A binder for this site on the Rap1a immunity protein domain-containing protein from Kiloniella faced a mixed chemical problem. The surface was mostly helical, with acidic and basic side chains set among small residues, aliphatic groups and a tyrosine. Covering its nonpolar parts meant also accommodating the charges beside them, which are costly to take out of water without a partner. All structures and binding outcomes described here were estimated by computation, and none was measured.

Target sequence: MKYCIALIFVFFCSKAFSTEINNGNELYHACNTEQEDCDRHIQAVYDTLEYRELICPPRSVTSKEVRDILVKKLSENPKTRHKPSIELLMGWLLKLFPCQ

Starting minibinder, 93 residues: NPLSSGEIAVQANRALEEMRRKAREEAGLEGEDLEPLRLSEAEIERFRRRIVMYQEQLAEAEASPDADSPEGRARMQELRDKIENGQGILAAQ

Predicted structure:
């Protein structure tokens, strides 16, 4: 009896790494891999501004169109994507849908 | 750890306060006490009515024969997110 090599199965206690979205790079990554998290983040910011009547989207604009525009903004602005995601989204939404 | 729609609404409200503060700085009003951005009584009531409207739409979607379809599940999730967002805005008051 030379060695009892116990197979120590190291259970990586992988708490599933939830996608944390704090900046535009993380948001953009979620929009390419975790579409539900992307959609929820964008919709929540949009709804907050709309509830408060800070944006005035035309009635013809759909939620899908808004999401597609904002994802395109993320893709086109790699140098600014390090900024907070909510700040980026709010800045773009306020410009896209100004109230008169 | 995932942010809910309500938590995002709270963070967006904080970002609105920061934008308000920055605008006052650009206007030369630096150093004044800023009152928090608050909803009026009328705005609060309007938000509550919209939340009730979404809750009613959710109940209709849940009772629909299509509730188990991919489209029905997506619609219900969208409505839950809108309800949670509105609740988050009100809780931040």
């Amino acid at each position: 009896m030379k060695y009892c090599i116990a197979l120590i199965f190291v259970f990586f206690c992988s708490k599933a790494f939830s996608t944390e979205i704090n900046n535009g790079n993380e948001l953009y990554h979620a929009c390419n891999t975790e579409q539900e998290d992307c959609d929820r983040h964008i919709q929540a910011v949009y709804d907050t501004l709309e509830y408060r009547e800070l944006i005035c989207p035309p009635r013809s604009v759909t939620s899908k169109e808004v999401r597609d525009i904002l994802v395109k903004k993320l893709s086109e602005n790699p140098k600014t994507r390090h900024k907070p995601s909510i700040e980026l989204l709010m800045g773009w939404l306020l410009k896209l849908f100004p109230c008169q | 750890n995932p942010l809910s729609s309500g938590e995002i609404a709270v963070q967006a409200n904080r970002a609105l306060e920061e934008m308000r503060r920055k605008a006052r700085e650009e206007a030369g009003l630096e150093g004044e006490d800023l009152e928090p951005l608050r909803l009026s009584e009328a705005e609060i009531e309007r938000f509550r009515r919209r939340i009730v409207m979404y809750q009613e739409q959710l109940a209709e979607a849940e009772a629909s024969p299509d509730a188990d379809s991919p489209e029905g599940r997506a619609r219900m999730q969208e409505l839950r997110d809108k309800i949670e967002n509105g609740q988050g805005i009100l809780a931040a008051q």

In the starting model, the binder's first helix laid I8, A12 and L16 along a strip of the target running from H41 and A44 past T48 to L54 and M90. The second helix met the target's Y51 with F47 and R50, and formed salt bridges to the target's E50 and E53. The third brought K82, N85 and I89 to the target stretch from A44 to Y51. Each mutant was made from the best design so far and compared with it.

The predicted effect of G86P on affinity was strongly detrimental. The binder's G86, in the third helix, had only grazed the target's Y51, and with proline the complex could not be modelled reliably. Proline lacks the amide hydrogen that a helix needs, so it probably distorted a segment carrying the interface residues N85 and I89. Glycine stayed.

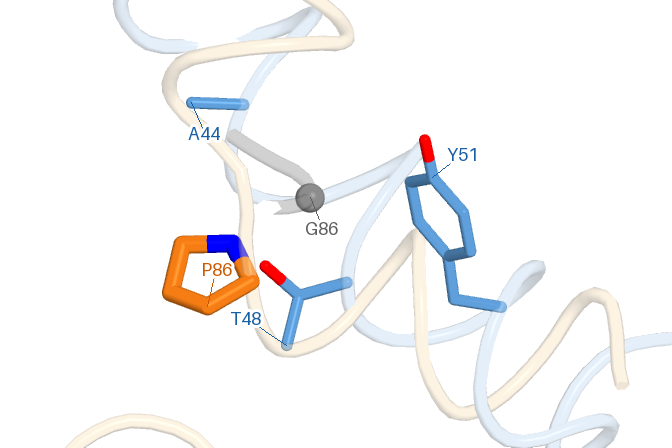
G86P laid onto the earlier design's pose near the target's A44, T48 and Y51, with the old side chain in gray, the new one in orange and target residues in blue. Throughout, dashed lines are the polar contacts of just the one model drawn; some don't hold up in repeat predictions, and the text doesn't count them.

L16F likely left complex formation unaffected. In the first helix, leucine had rested against the target's R52, L54 and M90. Phenylalanine kept L54 and M90 and reached L94 in place of R52, while the binder's L37 and R46 lost some packing. This patch seemed to accept a larger hydrophobic group without rewarding it, and leucine was kept.

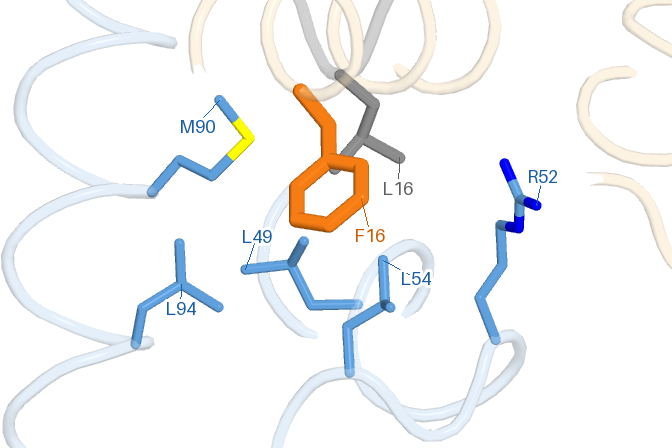
L16F with the target's L49, R52, L54, M90 and L94.

The predicted affinity class for A12M was unaltered. Alanine, also in the first helix, had touched the target's T48, whereas methionine extended to V45, L49, I86 and M90 as well. The salt bridge from the binder's R50 to the target's E50 disappeared. That loss, or the cost of immobilizing a flexible side chain, may have offset the extra burial. The substitution was not adopted.

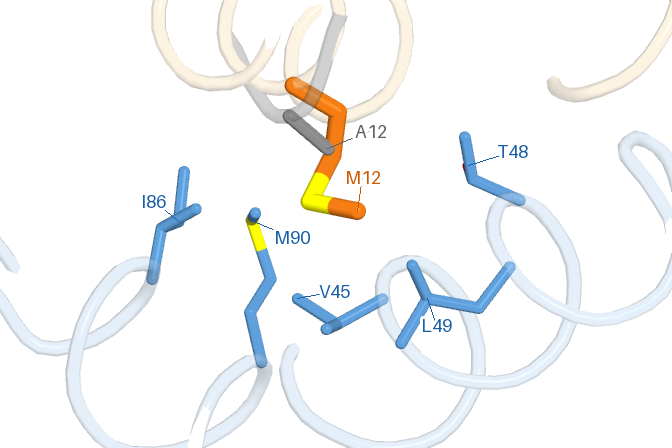
A12M among the target's V45, T48, L49, I86 and M90.

The F47W variant was modelled as a weaker binder than the best design so far. Phenylalanine in the second helix had lain against the target's Y51 and R52, but the tryptophan mutant gave no trustworthy arrangement of the complex. The larger indole may not have fitted a space that suited a phenyl ring, so F47 remained.

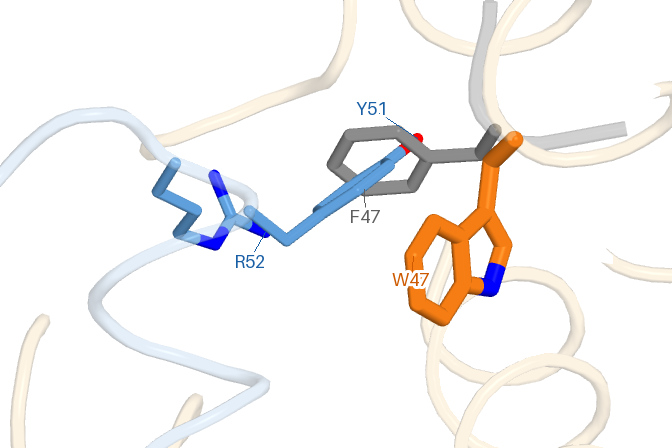
F47W beside the target's Y51 and R52.

Bearing L16K, the binder was predicted to bind much less strongly. Leucine's contacts with the target's R52, L54 and M90 gave way to an uncertain docking geometry. Lysine would have put a positive charge on a hydrophobic patch next to an arginine. Together with the tolerated phenylalanine, this suggested that position 16 needed to be nonpolar, and it stayed leucine.

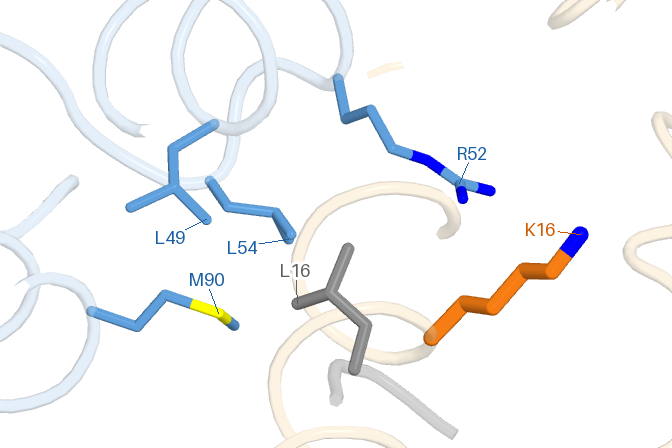
L16K laid onto the earlier design's pose, with the target's L49, R52, L54 and M90.

For I89R, the computed effect on affinity was detrimental. Isoleucine in the third helix had covered the target's T48 and Y51, and with arginine the binder could not be placed with confidence. A long cationic side chain close to the target's R52 plausibly brought both crowding and repulsion. The mutant was dropped.

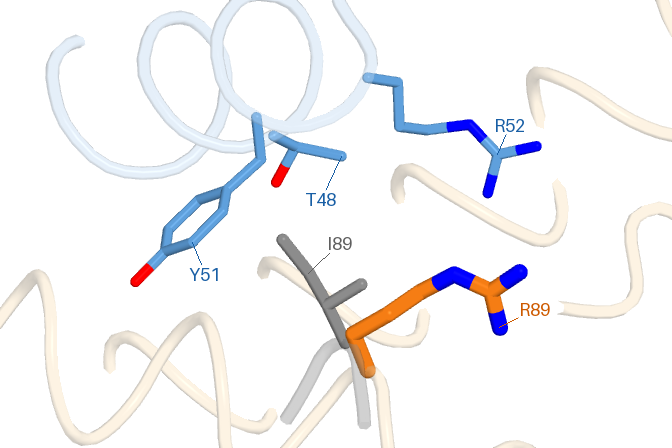
I89R near the target's T48, Y51 and R52.

P2M likely made no difference to complex formation. Proline, in the binder's N-terminal loop, had no persistent partner. Methionine leaned on the target's D37, while the binder's L37 lost contact with the target's R52. An exposed aspartate presumably offered little hydrophobic surface to a methionine on a mobile chain end, and proline was retained.

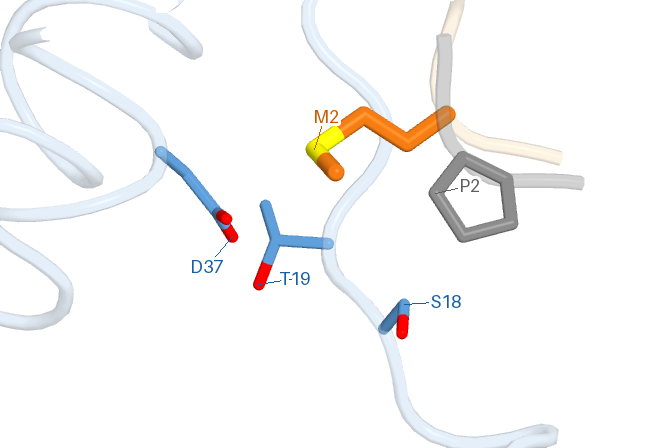
P2M with the target's S18, T19 and D37.

D33E left the expected affinity class unaltered. Neither acid at this loop position made lasting contact with the target, and the charge was conserved. Elsewhere the binder's Y54 met the target's Y51 and the binder's I8 left the target's H41, with no apparent net effect. Aspartate stayed.

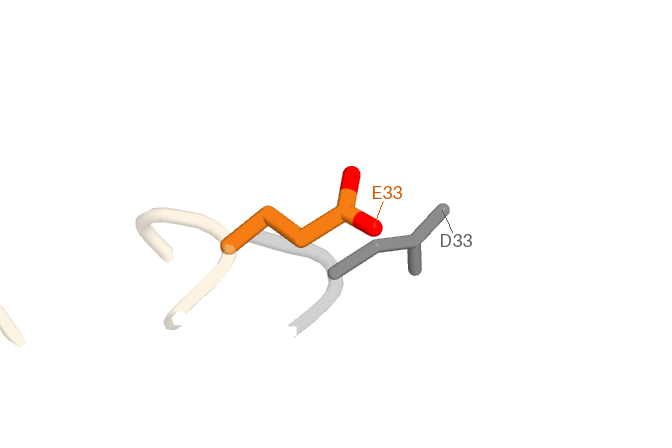
D33E, with no target residue close enough to be drawn.

The R46I variant was no different from the best design so far in predicted binding. Arginine in the second helix had lain along the target's E53 and formed a salt bridge with it, whereas isoleucine found no regular partner. The binder also lost its R50 salt bridge and some F47 packing, but gained backbone hydrogen bonds from N1 and L37 to the target's S18 and R52, respectively. The ion pair at position 46 appeared dispensable, though removing it brought no benefit, and arginine was kept.

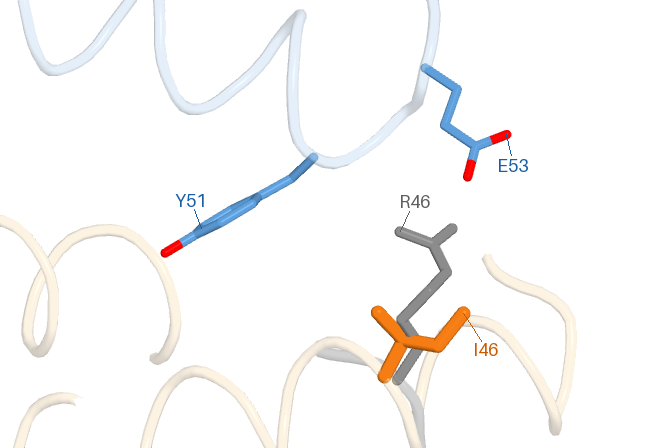
R46I near the target's Y51 and E53.

With R50K, the binder was predicted to bind the target far more strongly. Arginine, in the second helix, had formed a salt bridge with the target's E50 and rested on Y51. Lysine kept the Y51 contact, hydrogen-bonded to the backbone of the target's E50 and paired with E53. Its compact ammonium group may have fitted between these acidic residues better than a broad guanidinium.

The surrounding interface shifted too. The binder's I8 and I51 gained contacts with the target's R40 and Y51, respectively, while its Q11, L37 and I89 lost packing and its R20 came near the like charge of the target's R52. The predicted gain therefore may not have come from the lysine's own contacts alone. R50K became the best design so far and was carried forward.

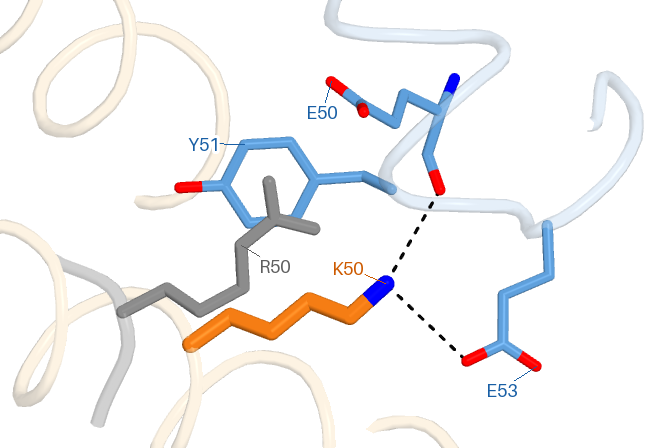
R50K with the target's E50, Y51 and E53.

The modelled effect of Y54H on affinity was strongly detrimental. The binder's tyrosine, in the second helix, had lain against the target's Y51. Histidine still did so and added a hydrogen bond, and the binder's I89 regained Y51. However, the binder's K50 lost its backbone hydrogen bond, I51 lost its packing, and K82 lost a salt bridge to the target's E50. The smaller, more polar ring seemed to support this cluster less well, so tyrosine stayed.

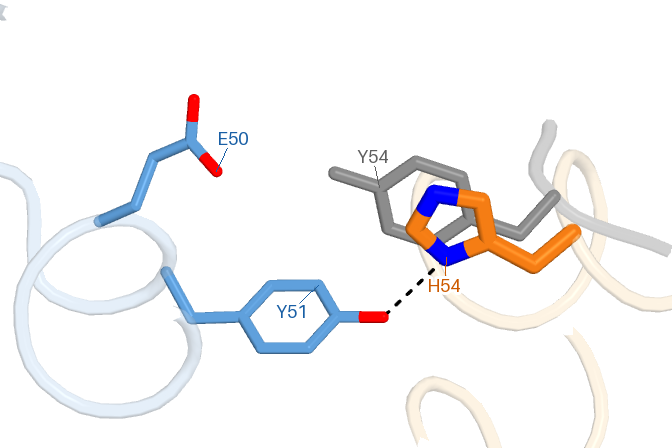
Y54H beside the target's E50 and Y51.

R46N likely left complex formation unaffected. Asparagine replaced the salt bridge to the target's E53 with a neutral hydrogen bond, and the binder's K50 gained a hydrogen bond to the backbone of the target's Y51. As with isoleucine, the charge at position 46 appeared unnecessary, perhaps because an exposed ion pair competes with water. The substitution was not kept.

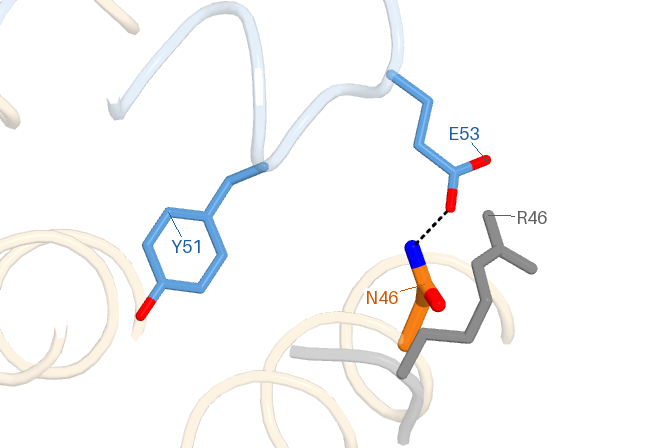
R46N with the target's Y51 and E53.

The predicted affinity class for N85H was severely compromised. Asparagine in the third helix had hydrogen-bonded to the target's A44 backbone and to T48, while touching D47 and Y51. Histidine kept those bonds, added one to the T48 backbone and pressed against A44, D47 and T48. It lost Y51, and the binder's K82 lost its salt bridge to the target's E50. The contacts did not readily explain so large a drop, although the ring may have been too bulky this close to the target helix. N85 remained.

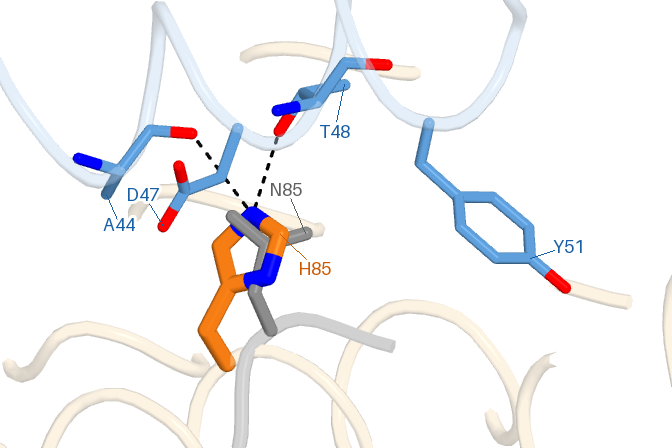
N85H against the target's A44, D47, T48 and Y51.

The E78D variant was computed to be a much weaker binder than the best design so far. Glutamate in the third helix had hydrogen-bonded to the target's S63, whereas aspartate only brushed Q43 and S63. A new contact between the binder's M19 and the target's M90 did not compensate. Since the charge was unchanged, the missing methylene probably left the carboxylate short of its partner. Glutamate was retained.

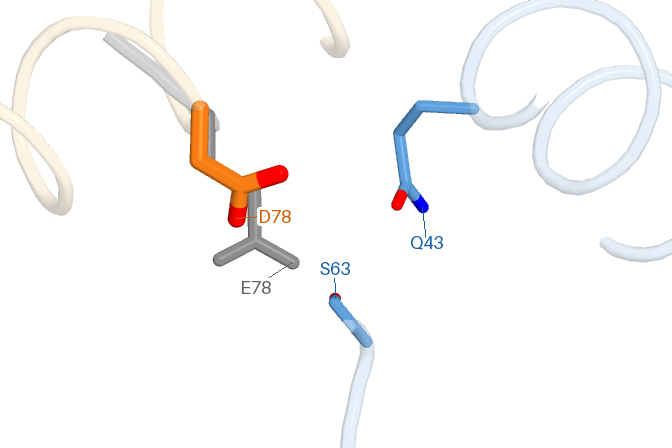
E78D near the target's Q43 and S63.

Bearing D81W, the binder was expected to bind more strongly. Aspartate in the third helix had scarcely reached the target's D47, whereas tryptophan spread across E36, D39, R40 and Q43. An indole can lie on the aliphatic stems of polar side chains, and the substitution also removed a negative charge from an acidic neighborhood. Either could have helped.

In the binder's first helix, S5, A9 and A12 gained contacts with the target's R40, T48 and V45, respectively. The predicted improvement came despite the loss of the K82 salt bridge to the target's E50 and of the N85 hydrogen bonds to A44 and T48. D81W was carried forward, making R50K+D81W the best design so far.

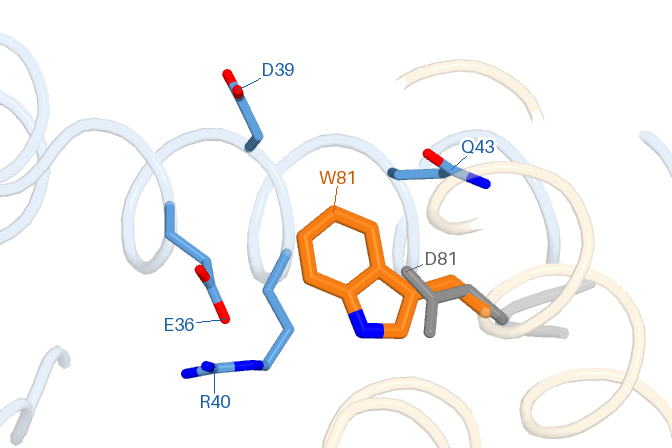
D81W with the target's E36, D39, R40 and Q43.

No effect on affinity was expected from I89Q. Glutamine preserved isoleucine's contact with the target's T48 and added a hydrogen bond to R52. The binder's N85 recovered its bonds to the target's A44 and T48, but the recent S5, A9 and A12 contacts were lost. Position 89 seemed to tolerate a neutral polar group better than it had tolerated arginine in the starting design. Isoleucine stayed.

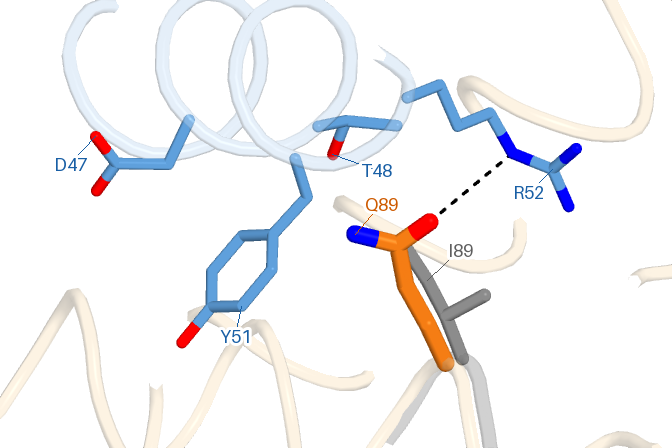
I89Q with the target's D47, T48, Y51 and R52.

N85R likely disfavored complex formation by a wide margin. Asparagine had by now been touching the target's A44 and hydrogen-bonding to D47. Arginine formed a salt bridge with D47 and reached Q43 and the R40 backbone, but the binder's E78 lost both its packing and its backbone hydrogen bond with the target's Q43. Both larger replacements at position 85 had thus fared badly despite new polar contacts, which pointed to limited room. The mutant was discarded.

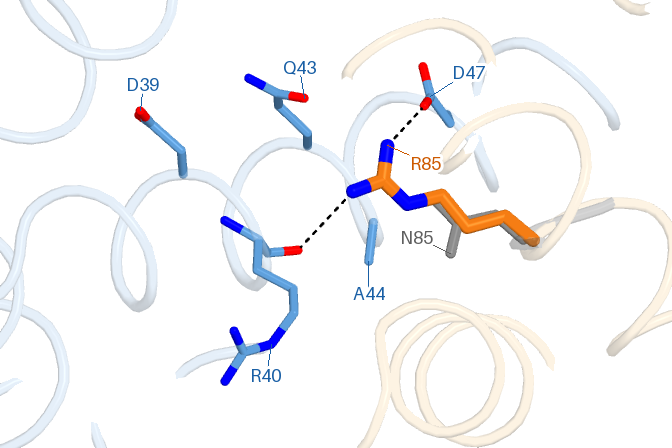
N85R among the target's D39, R40, Q43, A44 and D47.

For I83L, the modelled affinity class was severely compromised. Both isomers, in the third helix, made only glancing contact with the target's Y51, so direct contacts did not explain the result. The binder's S5, A9 and A12 lost the contacts gained with D81W, while its P2, A15 and N85 picked up others. The different branching may have altered how the binder's helices sat against each other. I83 was kept.

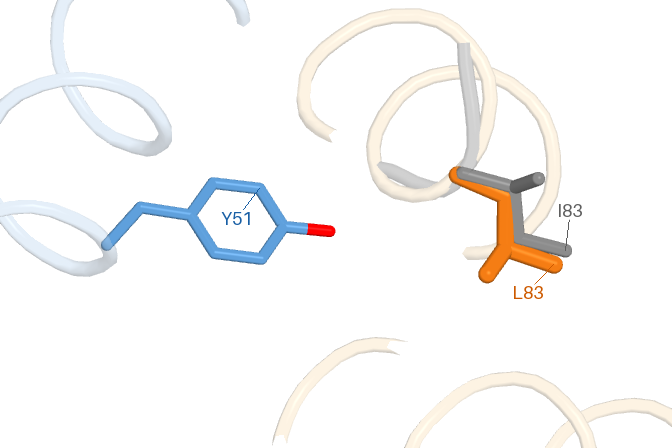
I83L near the target's Y51.

The best design overall was R50K+D81W, with a confidently modelled interface and much stronger predicted binding than the starting design.

Final sequence: NPLSSGEIAVQANRALEEMRRKAREEAGLEGEDLEPLRLSEAEIERFRRKIVMYQEQLAEAEASPDADSPEGRARMQELRWKIENGQGILAAQ

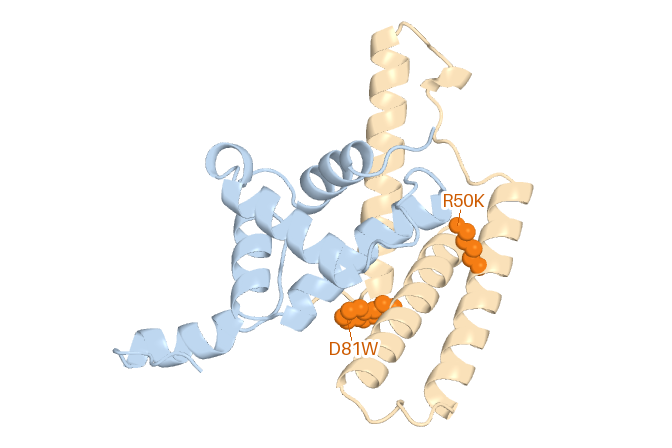
The final complex, with the target in pale blue, the binder in pale orange and the side chains that differ from the start as orange spheres.

For this target, the predictions favored a binder that surrounded Y51 and covered the helical face leading up to it. Around Y51, they favored the binder's phenylalanine at 47 and tyrosine at 54, with lysine at 50, which in the final model paired with both E50 and E53 of the target. Along the third helix, they favored glutamate at 78 to reach the target's S63, tryptophan at 81 over the target's E36, D39, R40 and Q43, and a compact asparagine at 85. Position 16 called for a hydrophobic side chain against the target's L54 and M90, and position 89 for an uncharged one over T48. The substitutions tried at binder positions 2, 12, 33 and 46 made little predicted difference.

The predictions argued against positive charge at 16 or 89 near the target's R52, extra bulk at 47 or 85, histidine at 54, a shorter acid at 78 and proline at 86. They also preferred isoleucine to leucine at 83, although that residue hardly met the target. Overall, they favored side chains whose length and shape suited their neighbors, and an added hydrogen bond or salt bridge was not by itself enough to improve modelled binding.